# Mutating a minibinder against a DUF3168 protein

The target was a DUF3168 domain-containing protein, and its site was a helical surface bordered by loops.

Target sequence: MSIQAHADAILARLRATANLTVYPEPDSPAQVPAGAEPPYVSVHITTRYDLGPSLAMESGRAVTTVTCHCVGGNAIAARAVAQLVSGALLDFVPTIAGRTCWPIRQDPVDNPPRPDESTGQLVMDLVAQYRLETLPG

Starting binder, 68 residues: MSEAERRILRRLREDPELLKDFLRYPNLFDEALREARRRSGGGDEEIAELAFRLFIRKARAQIAREAS

The site centred on target Ile76, Ala77 and Ala80, with Arg79, Gln83 and Leu84 alongside and Pro39 and Asn74 in loops. Every structure and binding outcome here was computed; none was measured.

Each trial mutated the working design, the best binder so far, which stayed in place unless a variant beat it. Residues below are the binder's unless marked as the target's.

## Trial 1

Lysine went in place of Glu5, methionine in place of Pro26 and isoleucine in place of Leu33. Glu5 had rested on target Ile76, which Leu33 grazed, and Pro26 had made a backbone hydrogen bond to target Asn74.

The predicted complex was far weaker than the working design's. No reliable pose emerged to show which mutation mattered.

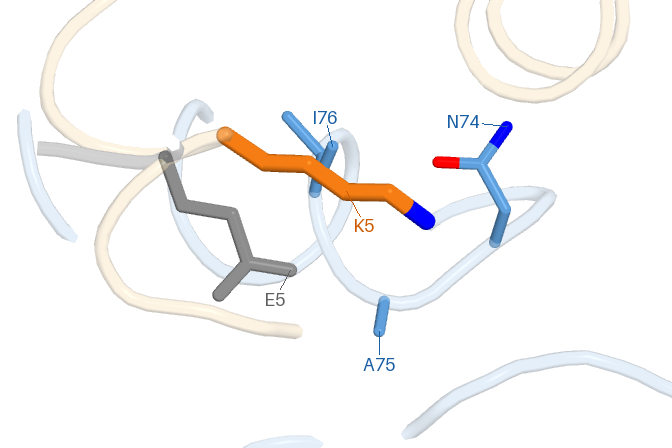
Lysine (orange) in place of Glu5 (gray), overlaid on the earlier pose beside target Asn74, Ala75 and Ile76 (blue). Dashes in these pictures mark polar contacts in a single prediction; the description keeps to bonds found in a majority of the models.

## Trial 2

Alanine took the place of Met1, methionine of Phe22 and tryptophan of Leu23. Met1 had touched target Arg79, Phe22 had covered target Ile76, Ala77 and Ala80, and Leu23 had met target Pro39.

Relative to the working design, these mutations seemed to strongly disfavor the modelled complex. Its geometry was uncertain, but losing the central ring or crowding its neighbor might have spoiled the fit.

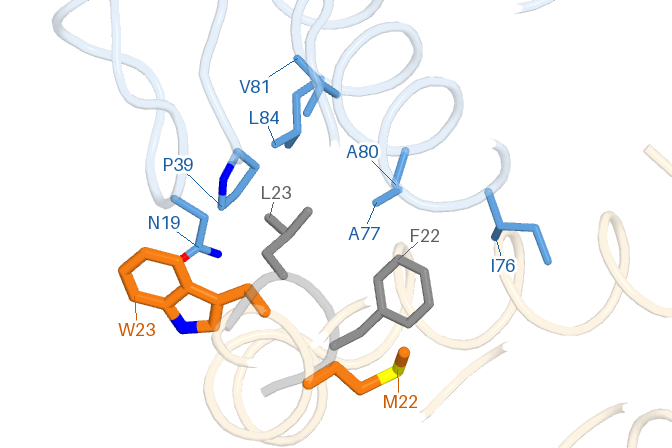
Trp23 and Met22, overlaid near target Pro39, Ile76 and Ala77.

## Trial 3

Isoleucine went in place of Glu5, serine in place of Leu9 and phenylalanine in place of Leu23. Leu9 had lain across target Arg79, Ala80 and Gln83, and the others against target Ile76 and Pro39.

Carrying these, the binder was predicted to be much weaker. It found no clear pose; serine was perhaps too small and polar to replace leucine.

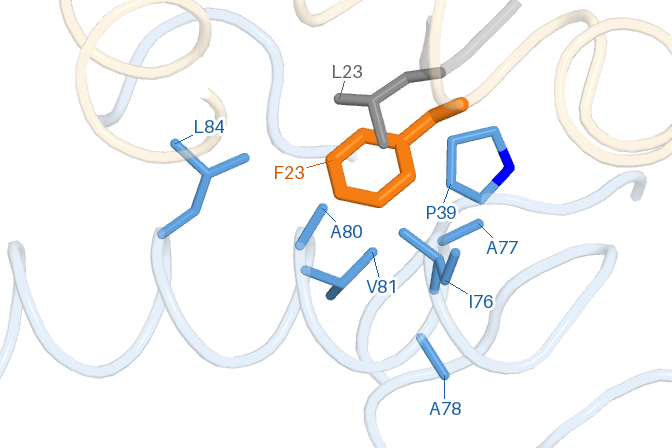
Phe23, overlaid near target Pro39, Ala77 and Val81.

## Trial 4

Glutamate went in place of Pro26 and arginine in place of Asn27, in the third helix. Pro26 had its backbone bond to target Asn74, while Asn27 had only brushed target Gly73 and Asn74.

Given this pair, the variant was expected to far surpass the working design, and replaced it. Glu26 lay against target Pro39, Gly72 and Ala77 and hydrogen-bonded to the backbone of target Gly73; Arg27 just reached target Gln121. Fuller loop coverage may have helped, though neither mutation was tested alone.

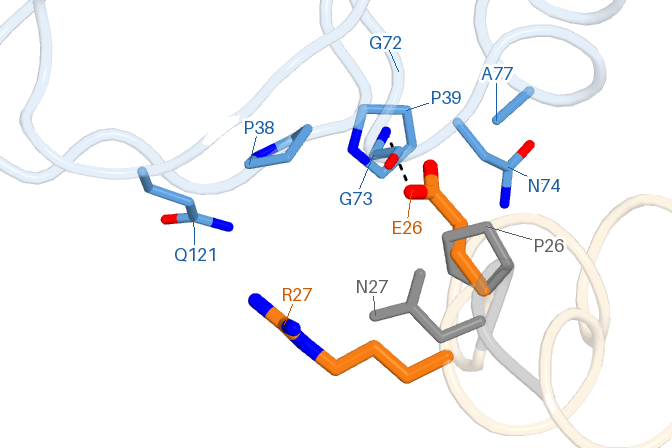
Glu26 and Arg27 with target Pro39, Gly73 and Gln121.

## Trial 5

Leucine took the place of Glu5, histidine of Arg13 and methionine of Leu19. Arg13 had hydrogen-bonded to target Gln83, and the others had touched target Ile76 and Leu84.

Next to the working design, the variant bound worse in the model. Leu5 kept target Ile76, Met19 met target Ala80 and Leu84, and Pro16 gained a backbone hydrogen bond to target Asn19. The shorter His13 lost arginine's bond, possibly outweighing those gains.

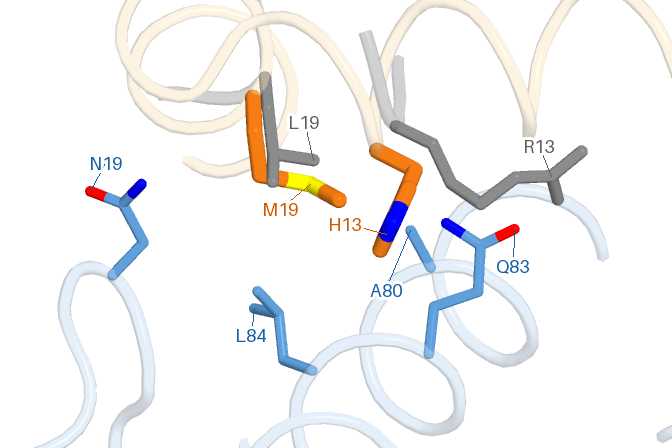
Met19 and His13 with target Ala80, Gln83 and Leu84.

## Trial 6

Tyrosine went in place of Lys20, serine in place of Phe22 and arginine in place of Phe29. Lys20 had touched target Asn19, Phe22 had covered target Ile76 and Ala77, and Phe29 had skimmed that isoleucine.

The variant showed far poorer predicted binding, without a dependable pose. Exchanging two aromatic rings for polar groups probably stripped nonpolar cover from the target helix.

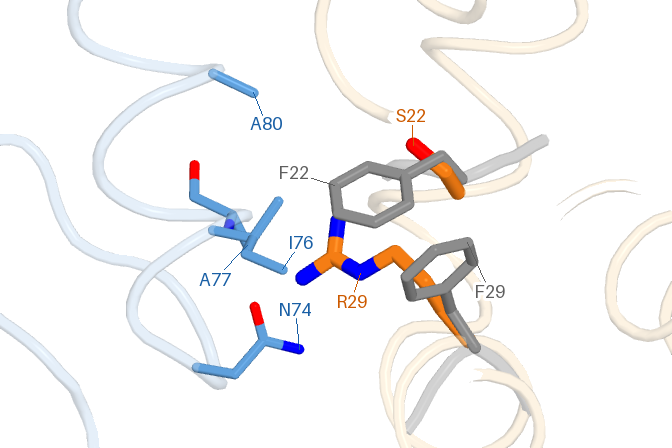
Arg29 and Ser22, overlaid near target Ile76 and Ala77.

## Trial 7

Histidine took the place of Arg13, leucine of Pro16 and tyrosine of Glu26. Arg13 and Glu26 had hydrogen-bonded to target Gln83 and Gly73 respectively, while Pro16 had grazed target Asn19.

The computed complex was much weaker than the working design's, and its arrangement unclear. Tyrosine may have been too bulky for the target loop, although the other mutations could have contributed.

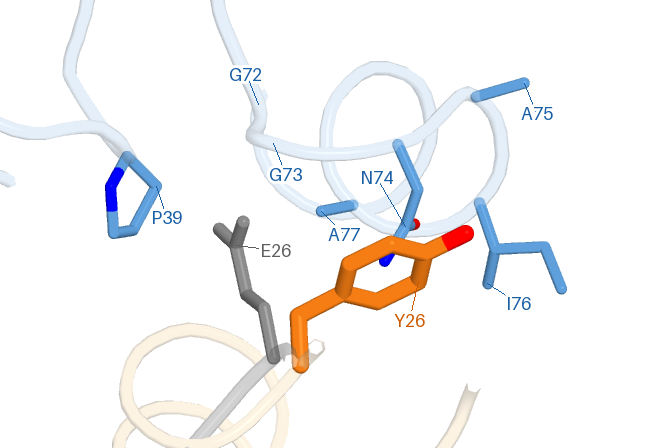
Tyr26, overlaid near target Pro39, Gly73 and Asn74.

## Trial 8

Leucine went in place of Glu26, alanine in place of Phe29 and arginine in place of Leu33. Glu26 had engaged the target's loops, while the others had lightly touched target Ile76.

These mutations seemed to heavily disfavor complex formation in the prediction. No trustworthy contacts remained; removing two large hydrophobic side chains may have unsettled the binder's third helix.

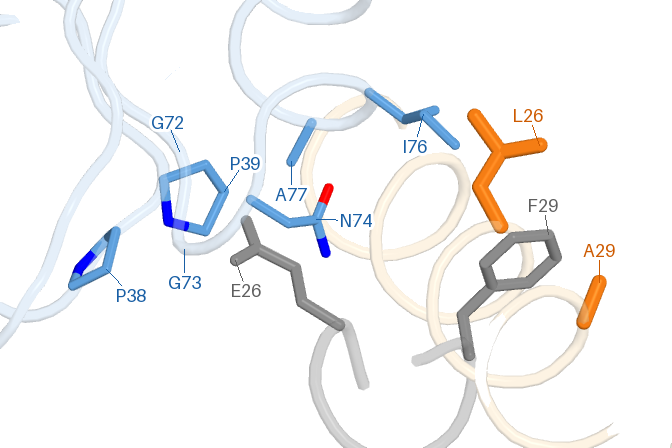
Leu26 and Ala29, overlaid near target Gly73 and Ile76.

## Trial 9

Glutamate went in place of Lys20, which had touched target Asn19, and glutamine in place of Glu26, which had bonded to target Gly73.

Carrying both, the binder was predicted to be about as strong as the working design, and neither was kept. Glu20 scarcely reached target Asn19. Gln26 retained the bond to target Gly73 and added a backbone bond to target Asn74, suggesting that position 26 did not need a negative charge.

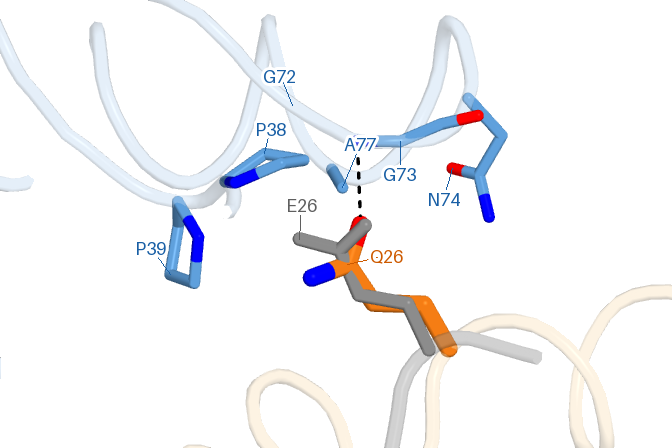
Gln26 with target Gly73, Asn74 and Ala77.

## Trial 10

Threonine took the place of Ile8, leucine of Phe22 and methionine of Phe29. All three had touched target Ile76, Phe29 only faintly.

Given these mutations, the variant was expected to fall far short of the working design. Leu22 kept phenylalanine's partners and Met29 leaned on target Ile76, but Thr8 hardly reached it. Glu5 shifted into a salt bridge with target Arg79, which Met1 left, and Leu12 replaced Leu9 on target Ala80. Smaller side chains may have let the first helix slip.

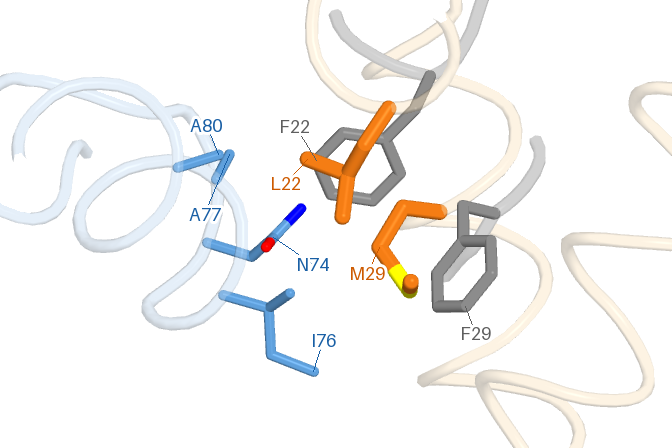
Leu22 and Met29 with target Ile76 and Ala77.

## Trial 11

Tyrosine went in place of Leu9 and histidine in place of Arg13. Leu9 had spanned target Ile76, Arg79, Ala80 and Gln83, and Arg13 had bonded to that glutamine.

Next to the working design, modelled binding was far worse, with no settled pose. Since a pose had survived His13 in trial 5, the bulky tyrosine was the likelier cause.

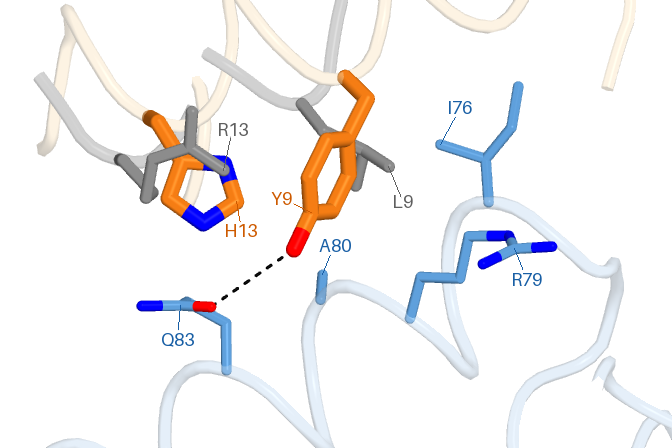
Tyr9 and His13, overlaid near target Arg79, Ala80 and Gln83.

## Trial 12

Glutamine went in place of Met1 and leucine in place of Lys20. The originals had rested on target Arg79 and Asn19 respectively.

The variant showed much poorer computed binding. It could not be placed reliably, and these peripheral contacts did not explain so large a drop.

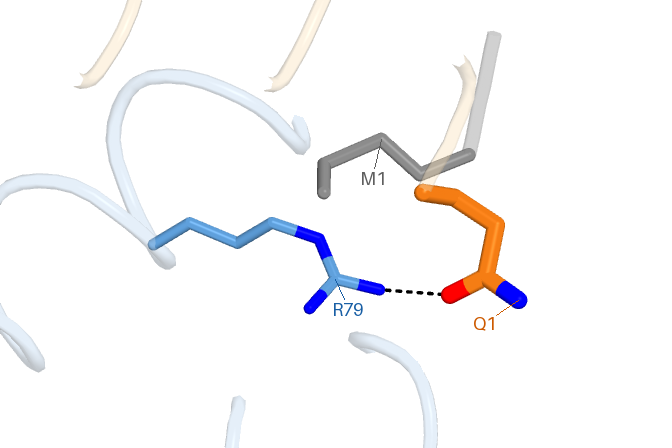
Gln1 with target Arg79.

## Trial 13

Leucine took the place of Ala4, methionine of Arg13 and alanine of Glu26. Ala4 had lacked a steady target partner; the others had hydrogen-bonded to target Gln83 and Gly73.

The predicted complex was tighter, and this variant became the working design. Met13 lay on target Ala80 and Gln83, while Ala26 nestled against target Gly73 and Asn74, with a backbone bond to the latter. Leu23 gained target Ala77, and Leu4 made no lasting contact. Added nonpolar packing and a closer fit at the loop plausibly helped, but no mutation was isolated.

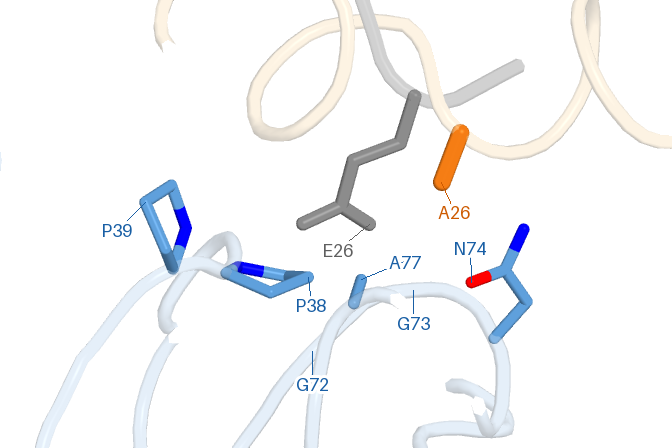
Ala26 with target Pro39, Gly73 and Asn74.

## Trial 14

Phenylalanine went in place of Met1, proline in place of Glu5 and isoleucine in place of Leu23. The first two had touched target Arg79 and Ile76, and Leu23 had met target Pro39 and Ala77.

Relative to the working design, the set seemed to sharply disfavor the modelled complex, leaving no clear pose. Proline, lacking a backbone amide hydrogen, may have disrupted the first helix.

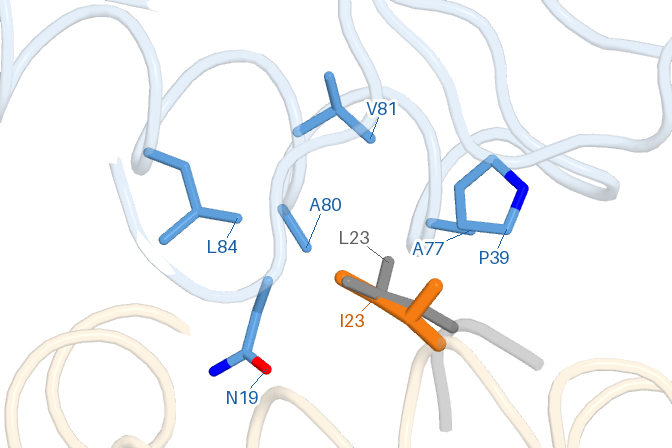
Ile23, overlaid near target Pro39 and Ala77.

## Trial 15

Arginine went in place of Lys20, by now only brushing target Asn19, and glutamate in place of Arg53, a fourth-helix residue without steady target contact.

Carrying these, the binder was predicted to be essentially no different, and neither was kept. Arg20 settled against target Asn19 while Glu53 stayed unengaged, suggesting that this edge contact added little.

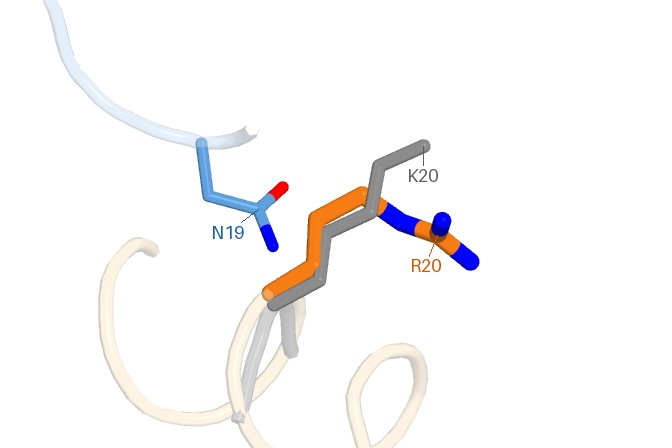
Arg20 with target Asn19.

## Trial 16

Aspartate took the place of Glu5, glutamate of Leu23 and glycine of Ala26. Glu5 had touched target Ile76, Leu23 target Pro39 and Ala77, and Ala26 target Gly73 and Asn74.

Given these mutations, the variant was expected to fall far behind the working design. Its pose was unresolved, but a charge on a nonpolar patch and a helix-loosening glycine were both plausible costs.

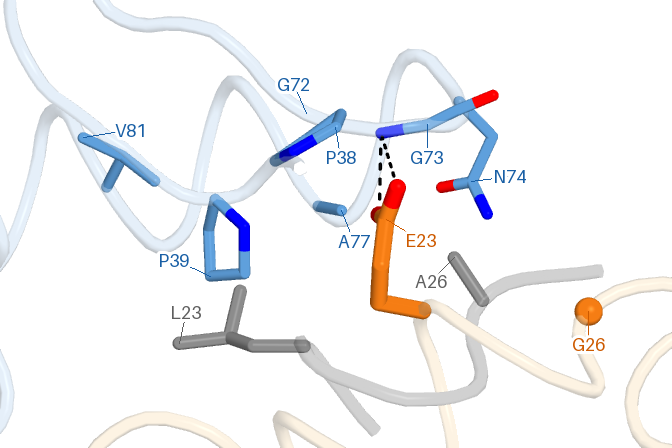
Glu23 and Gly26, overlaid near target Pro39, Gly73 and Ala77.

## Trial 17

Alanine went in place of Arg7, which had no regular target partner, and arginine in place of Lys20, which had skimmed target Asn19.

Next to the working design, the variant bound about equally well in the model and was set aside. Ala7 stayed unengaged, and Arg20 again rested on target Asn19 without apparent benefit.

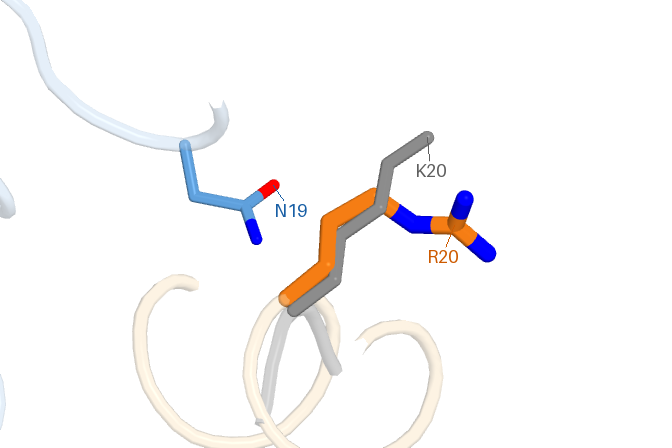
Arg20 beside target Asn19.

## Trial 18

Glutamine went in place of Glu5 and serine in place of Phe22. Both originals had touched target Ile76, and Phe22 also target Ala77.

The variant showed far poorer predicted binding and no convincing pose. As in trial 6, serine probably could not cover the central hydrophobic patch, though Gln5 may have contributed.

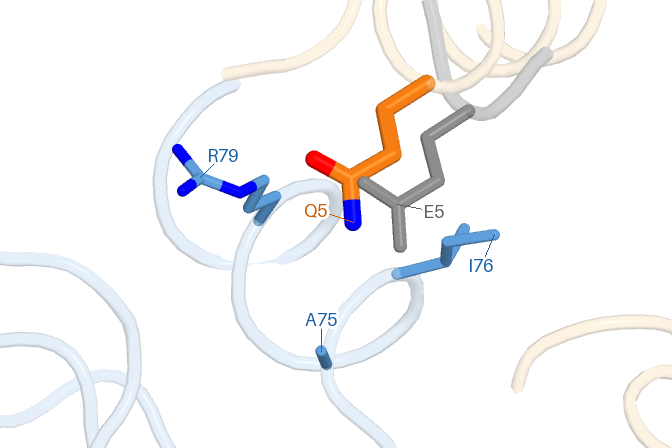
Gln5, overlaid near target Ala75, Ile76 and Arg79.

## What the target wants from a binder

The best design came from trial 13 and was predicted to bind far better than the start. It carried leucine in place of Ala4, methionine in place of Arg13, alanine in place of Pro26 and arginine in place of Asn27.

Final sequence: MSELERRILRRLMEDPELLKDFLRYARLFDEALREARRRSGGGDEEIAELAFRLFIRKARAQIAREAS

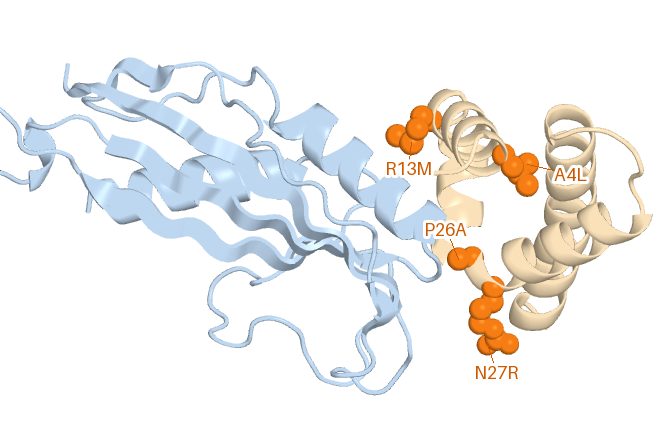
The final complex, with the target pale blue, the binder pale orange and the mutated side chains as orange spheres.

The predictions favored hydrophobic cover for the target helix: Ile8 and aromatic Phe22 on target Ile76, Leu9 and Met13 on target Ala80 and Gln83, Leu19 on target Leu84, and Leu23 on target Pro39 and Ala77. Met1 and Glu5 flanked this patch, and every variant altering either fared worse. At the target loop, the favored design used small Ala26, with Asp30 hydrogen-bonding to target Asn74; glutamate and glutamine were also accommodated at position 26.

The predictions disfavored variants with aromatics at positions 9 or 23, small polar residues at 8, 9 or 22, a charge at 23, or glycine or large hydrophobic residues at 26. Because mutations always came in groups, each of these preferences remained an inference.